The target was small ribosomal subunit protein bS16 from Mesomycoplasma hyopneumoniae.

Its sequence: MVRIRLQRMGSKFNPFYKIVVADARAPRDGRFIEALGYYNPQQKFAKVNLEKTYRWLHIGAQVTQTVRNIFSKKGVFKNFLEQKSSRA

The starting minibinder: DVDEAERRIRRIVNRPHSEAHGALGNEMRRLGASREEREELLEILFSIFSRIDDAVARLVRRMREIAAELQ

In silico complex, binder last:
Amino acid sequence: MVRIRLQRMGSKFNPFYKIVVADARAPRDGRFIEALGYYNPQQKFAKVNLEKTYRWLHIGAQVTQTVRNIFSKKGVFKNFLEQKSSRA
Amino acid sequence: DVDEAERRIRRIVNRPHSEAHGALGNEMRRLGASREEREELLEILFSIFSRIDDAVARLVRRMREIAAELQ
């Protein structure tokens, strides 16, 4: 079972996150399968690789709430929902 | 062990990336750069480290393949 989640890359004074696909049982800051993007809350900056992200969503990867919020702002779910309907 | 080697390699890349992002964003803001200008620079920085992450993934994959063959 895989999950798309944030992995902490920064420090207490400089929070910075990698958006990753990882095994749900893996430690939060541990091994991950693939990097999908980055999120910097202080700079209000997010970058998401849509091609990689769509592949994992089609496989059925779970998405944490924080990542779900980021994906909504980037329009990830709108395009994915349309693609999912055509695949059915 | 290869799991610890992977963790060490990724930390070496991740920490400088986070520090550079913070420093670049803060410094350009102090200099009066617009939000669009700061975001452009941060995106370039992101693209640099994204390529490094892809290369690290290839390195780790090769490392693990070699380790498995040596057993």

Nobody made or tested these binders, so every structure and binding effect here is a prediction.

## Candidate 1: G22T and F46W

Binder G22, in helix 1, only grazed target N14 and Q43, while binder F46, in helix 2, rested against target G37, Y38, F45 and K47. When G22T and F46W went into the binder, predicted affinity held, and the starting design remained the baseline.

The threonine hydrogen-bonded to target N14 and N40, and the tryptophan kept all the old neighbors except G37. So new hydrogen bonds did not automatically bring a net gain.

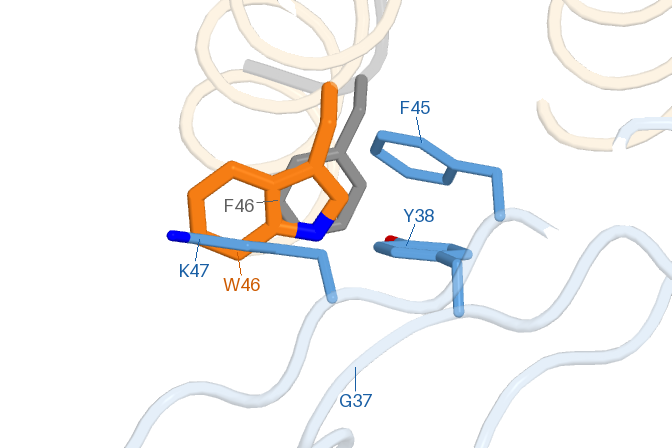
F46W beside target G37, Y38, F45 and K47, with the old side chain gray, the new one orange and target residues blue. These views use one predicted model apiece and draw its polar contacts as dashes; a bond that most other predictions lack is treated as absent in the text.

## Candidate 2: R29H and E39Q

Binder R29 had no lasting contact with the target, and binder E39, in helix 2, just brushed target F45. In the predictions, the R29H and E39Q variant seemed to bind far more strongly than the baseline. Both swaps were carried forward as the new baseline.

The histidine found no partner either, but the glutamine hydrogen-bonded to the backbone of target Q43 and lay against F45. An amide can donate a hydrogen bond where a carboxylate cannot, which makes E39Q the likelier contributor, though it was never tried alone.

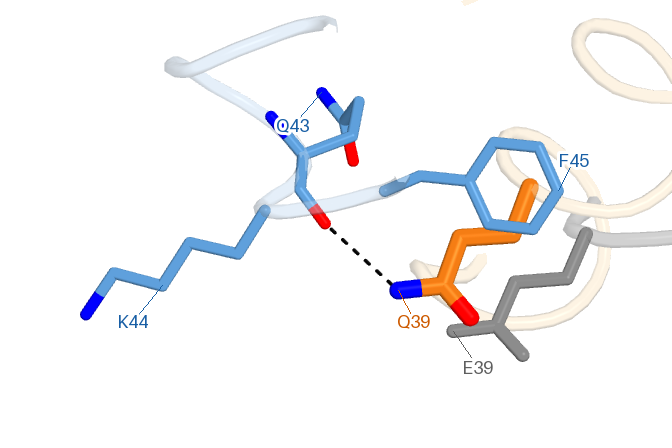
E39Q with target Q43, K44 and F45.

## Candidate 3: E37R and A57V

Neither E37 nor A57, both in the binder's second helix, touched the target consistently. The E37R and A57V variant was expected to show much weaker binding than the baseline.

The arginine still made no regular contact, and the valine only skimmed target I33 and E34. The contacts did not explain this loss.

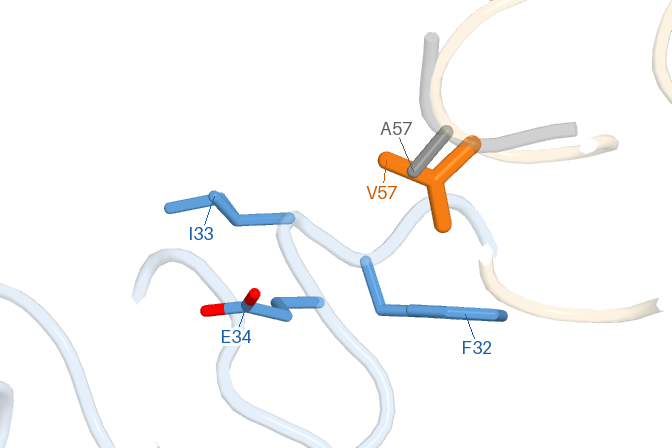
A57V near target F32, I33 and E34.

## Candidate 4: R10F and E43D

Binder R10 lay against target F32 and hydrogen-bonded to its backbone. Binder E43 leaned on target F45 and formed a salt bridge with K47. By the model's reckoning, the R10F and E43D variant was a far weaker binder than the baseline.

The binder shifted position. The phenylalanine still met target F32, but without the hydrogen bond. The aspartate bonded to target Y38 and touched K47, but the salt bridge was gone. Losing a donor and shortening an acid may both have hurt.

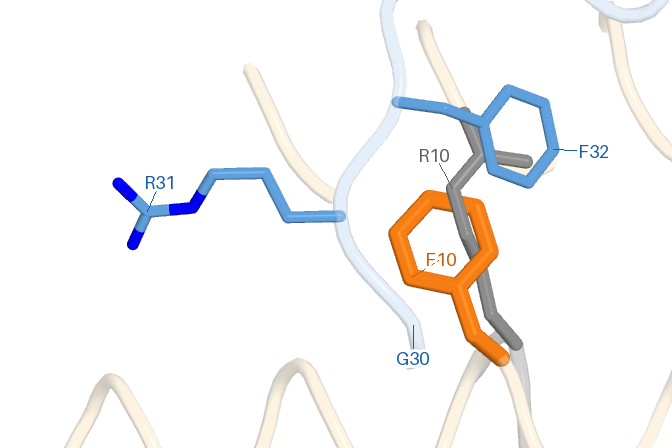
R10F beside target G30, R31 and F32.

## Candidate 5: L42P and S50R

In helix 2, binder L42 nestled against target N40, Q43 and F45, while binder S50 touched target Y38 and hydrogen-bonded to it through its own backbone. With L42P and S50R in the binder, computed affinity fell sharply.

No reliable bound arrangement emerged. Proline lacks the backbone hydrogen a helix needs and probably distorted this one, and arginine may have been too bulky beside target Y38.

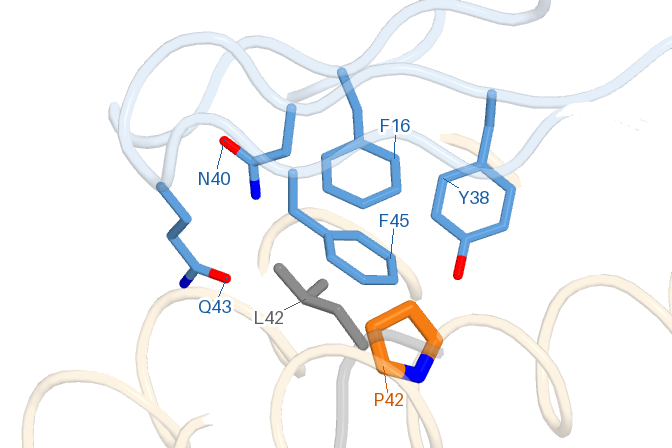
L42P among target F16, Y38, N40, Q43 and F45.

## Candidate 6: E6L and Q39I

Binder E6 rested on target R31, and binder Q39, you'll recall, engaged target F45 and the backbone of Q43. As modelled, the E6L and Q39I variant appeared to bind far less strongly than the baseline.

Its placement was too uncertain to read contacts from. Still, an isoleucine side chain cannot hydrogen-bond, and leucine removed a negative charge near a target arginine, so either swap could have contributed.

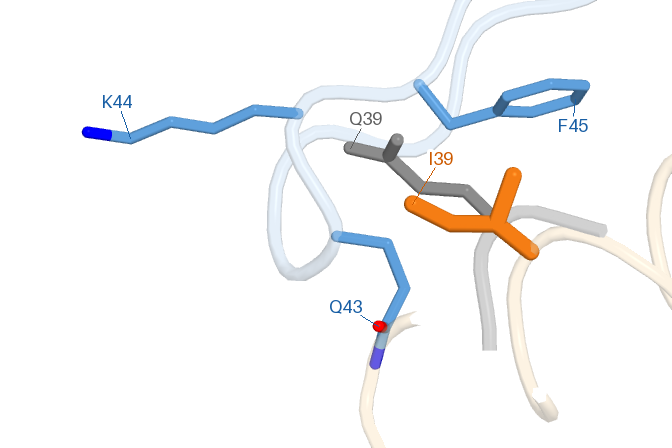
Q39I with target Q43, K44 and F45.

## Candidate 7: R35L and S47D

Binder R35 made glancing contact with target Q43 and K44, as binder S47 did with target K47. The R35L and S47D variant was predicted to show much weaker binding than the baseline.

You might have expected an aspartate near a lysine to help. But the binder found no convincing position, and the faint contacts of the old residues left the reason unclear.

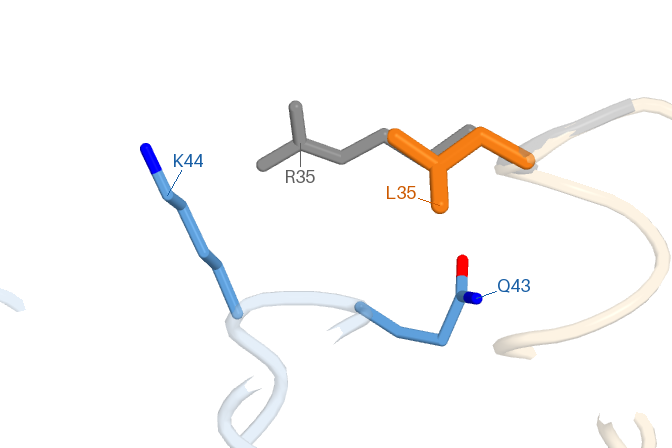
R35L near target Q43 and K44, with the variant laid onto the earlier design's pose.

## Candidate 8: R10F and N14H

Binder R10 held target F32, and one turn along the helix, binder N14 touched target M9 and hydrogen-bonded to K18. The model judged the R10F and N14H variant a much weaker binder than the baseline.

There was no trustworthy complex to inspect. Plausibly, phenylalanine gave up the bond to the target's backbone, while histidine's ring fitted poorly where the smaller amide had been.

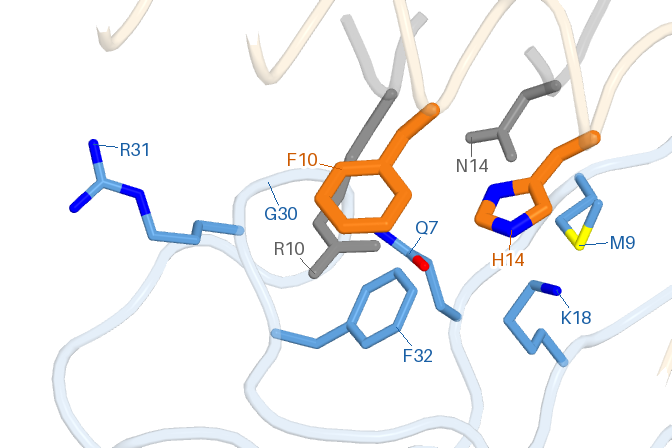
N14H and R10F with target Q7, M9, K18, G30, R31 and F32.

## Candidate 9: R10I and R38H

Here the binder's R10, bonded to the backbone of target F32, changed along with its R38, which lay against target Q43. When R10I and R38H went in, predicted affinity dropped steeply.

The histidine still reached target Q43, but the isoleucine had no lasting contact, and binder E6 let go of target R31. That suggested a loosened hold on this target loop.

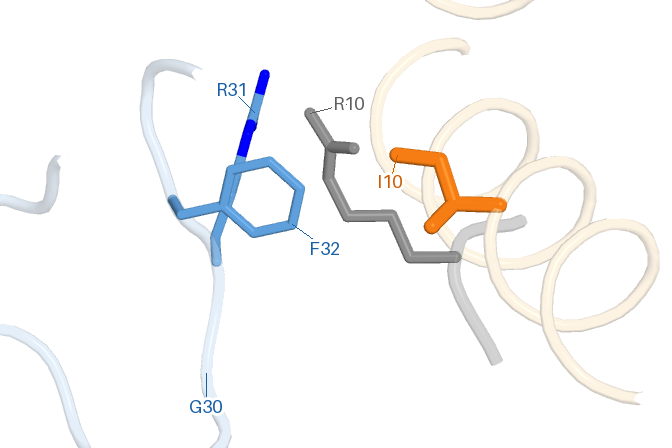
R10I beside target G30, R31 and F32.

## Candidate 10: G22T and Q39T

Binder G22 scarcely reached target N14, while binder Q39 touched target F45 and bonded to the backbone of Q43. The G22T and Q39T variant seemed, by computation, to bind less strongly than the baseline.

Binder T22 settled against target N14, and binder T39 kept target F45 but lost the hydrogen bond, probably for lack of reach. Since G22T had been tolerated in an earlier pair, suspicion fell mainly on Q39T.

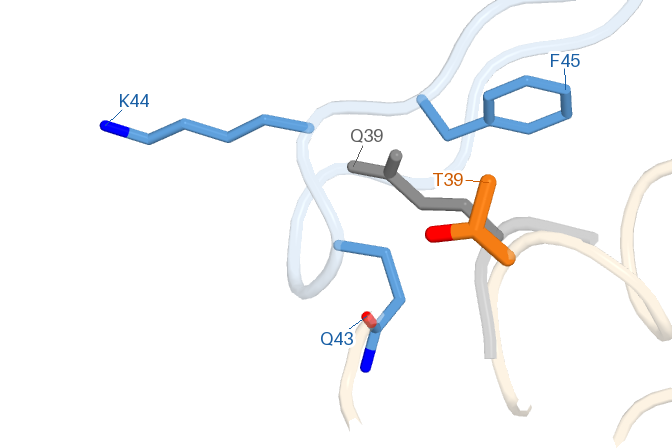
Q39T with target Q43, K44 and F45.

## Candidate 11: D3N and R7L

Near the start of helix 1, binder D3 formed a salt bridge with target R31. Binder R7 formed one with target D29, while lying against the like-charged R31. The D3N and R7L variant was expected to bind far more weakly than the baseline.

The asparagine hardly met target R31, and the leucine lay along target D29, G30 and R31. Both salt bridges had vanished, and nonpolar contact was apparently a poor substitute on this charged loop.

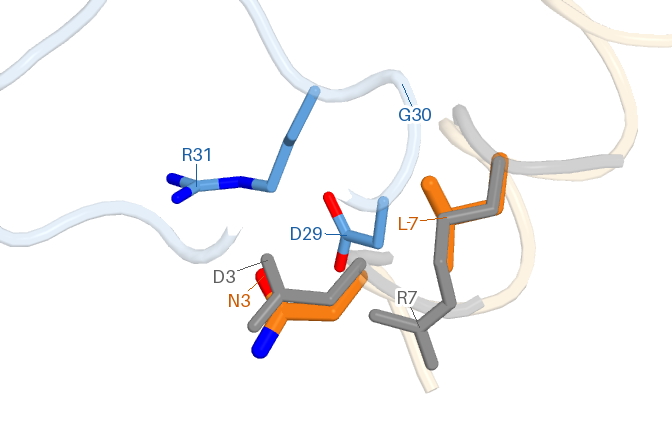
R7L and D3N beside target D29, G30 and R31.

## Candidate 12: R7Y and S18M

Binder R7 paired with the charge of target D29, and binder S18 hydrogen-bonded to the backbone of target G10. By the model's reckoning, the R7Y and S18M variant was a far weaker binder than the baseline.

The tyrosine merely brushed target D29. The methionine spread over target M9, G10 and F16 without the serine's bond, and binder R10 and H21 lost their bonds to the target backbone. The added bulk may have nudged helix 1 away from its polar partners.

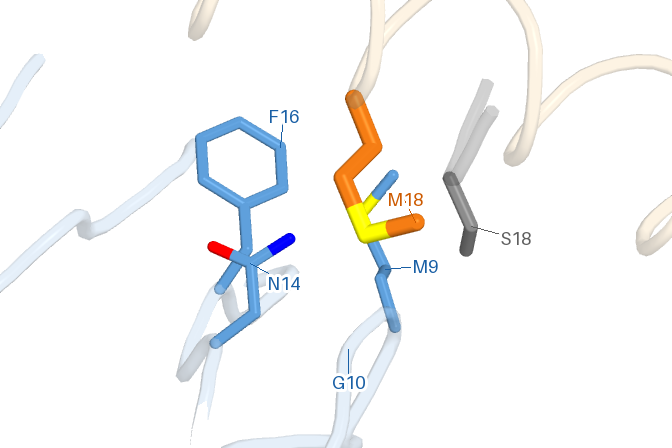
S18M among target M9, G10, N14 and F16.

## Candidate 13: R10L and R38K

In the baseline, binder R10 touched and hydrogen-bonded to target F32, and binder R38 leaned on target Q43. Putting R10L and R38K into the binder lowered its predicted affinity.

The lysine preserved the contact with target Q43, whereas the leucine only grazed F32. Like phenylalanine and isoleucine, leucine had no side-chain donor to offer that backbone, a likely common cause.

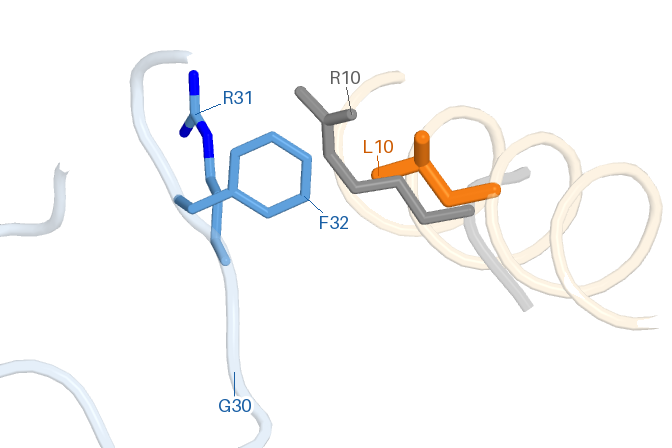
R10L beside target G30, R31 and F32.

## Candidate 14: S47Y and S50I

Binder S47 skimmed target K47, and binder S50 sat against target Y38, with a hydrogen bond from its own backbone. In the model, the S47Y and S50I variant appeared to bind much less strongly than the baseline.

It could not be placed with any assurance. Crowding at binder position 50 would fit both this result and S50R, although neither swap came alone.

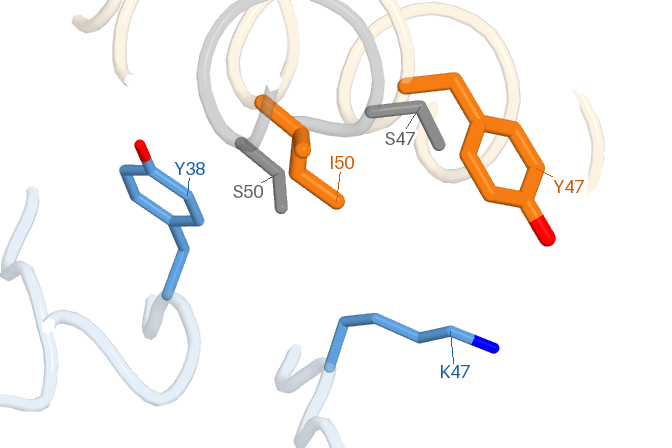
S50I and S47Y with target Y38 and K47.

## Candidate 15: E6D and D53Q

Binder E6 lay against target R31. Binder D53 formed a salt bridge with target K18, hydrogen-bonded to Y38 and touched A35. The E6D and D53Q variant was predicted to show far weaker binding than the baseline.

No dependable complex came out. Neutral glutamine could not keep the salt bridge, which seemed the likelier cost, though the shorter acid at binder position 6 may have mattered too.

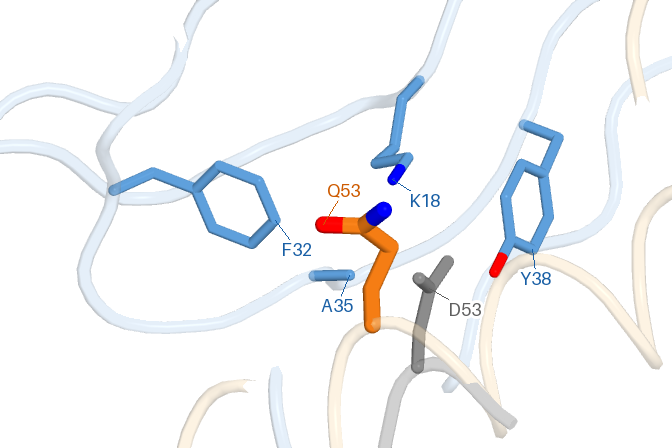
D53Q near target K18, F32, A35 and Y38, with the variant laid onto the earlier design's pose.

## Candidate 16: N14V and F46Y

Binder N14 touched target M9 and bonded to K18, while binder F46 sat among target F16, Y38, F45 and K47. The model rated the N14V and F46Y variant a much weaker binder than the baseline.

The tyrosine kept those neighbors and added a hydrogen bond to target N40. But the valine scarcely reached target M9 or K18, and binder R10 released target F32. The losses along helix 1 apparently outweighed anything the hydroxyl offered.

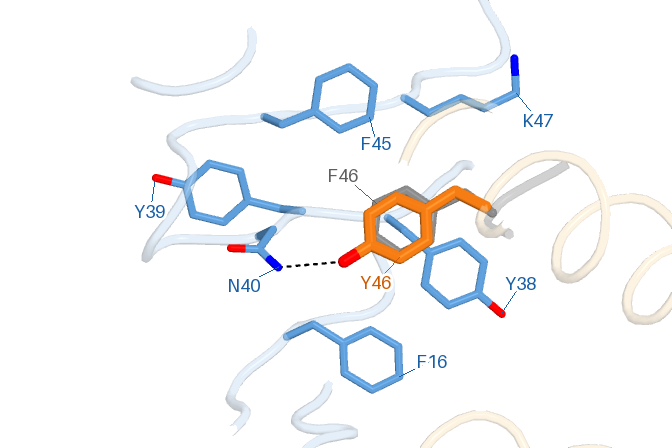
F46Y among target F16, Y38, Y39, N40, F45 and K47.

## Candidate 17: E6D and N14M

In helix 1, binder E6 met target R31, and binder N14 spanned target M9 and K18. When E6D and N14M went in, computed affinity fell a long way.

The bound position was unresolved. Histidine, valine and methionine had now each replaced binder N14 in a losing pair, suggesting that its compact amide particularly suited target K18. However, E6D had also appeared in an earlier loss.

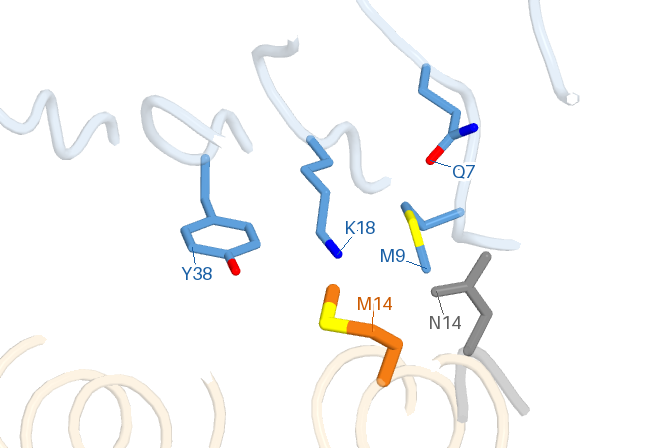
N14M with target Q7, M9, K18 and Y38.

## Candidate 18: H17Q and R35Q

Binder H17 rested against target M9, F16 and Y38, and binder R35 brushed target Q43 and K44. In the predictions, the H17Q and R35Q variant seemed to bind more strongly than the baseline, and both swaps were kept.

Binder Q17 traded the ring's packing for a hydrogen bond to target K18, while binder Q35 only grazed target Q43. Binder F46 also gained contact with target Y39 and N40. An amide oxygen is a good partner for lysine, which may explain the gain, though the swaps were not separated.

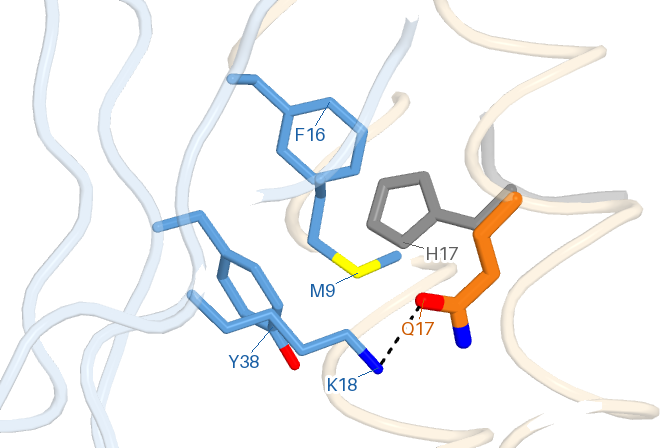
H17Q among target M9, F16, K18 and Y38.

## What this target wanted

The best design carried H17Q, R29H, R35Q and E39Q. It was predicted to bind far more strongly than the starting design, with a confidently modelled interface.

Its sequence: DVDEAERRIRRIVNRPQSEAHGALGNEMHRLGASQEERQELLEILFSIFSRIDDAVARLVRRMREIAAELQ

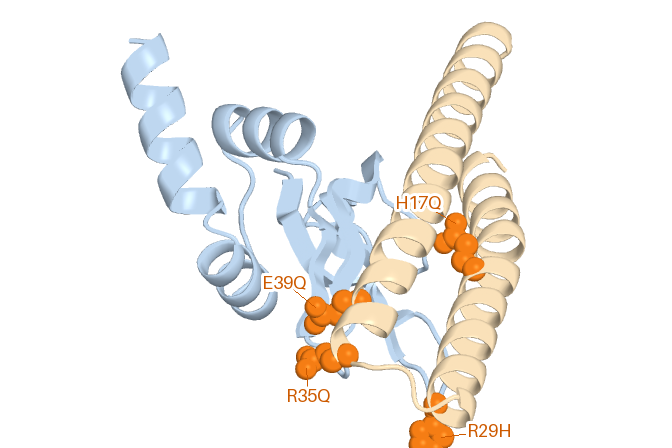
The whole final complex, with the target pale blue, the binder pale orange and side chains that differ from the start as orange spheres.

So what should you take away? Because the swaps came in pairs, each position's preference is an inference. Along binder helix 1, the predictions favored complementary charges, with D3 facing target R31 and R7 facing target D29, and an arginine at position 10 to reach the backbone of target F32. They favored amides at binder positions 14 and 17 for target K18, and a small hydrogen-bonding residue at 18 for target G10.

Along binder helix 2, they favored glutamine at 39 for the backbone of target Q43, leucine at 42 against target F45, and an aromatic ring at 46 among target F16, Y38 and F45. The best design also kept a small residue at 50 and acids at 43 and 53, opposite target K47 and K18. Binder D54 paired with target K52 but was never varied.

The predictions disfavored proline within helix 2, extra bulk at binder positions 18 and 50, and above all, trading a salt bridge or a hydrogen bond to the target's backbone for nonpolar contact alone.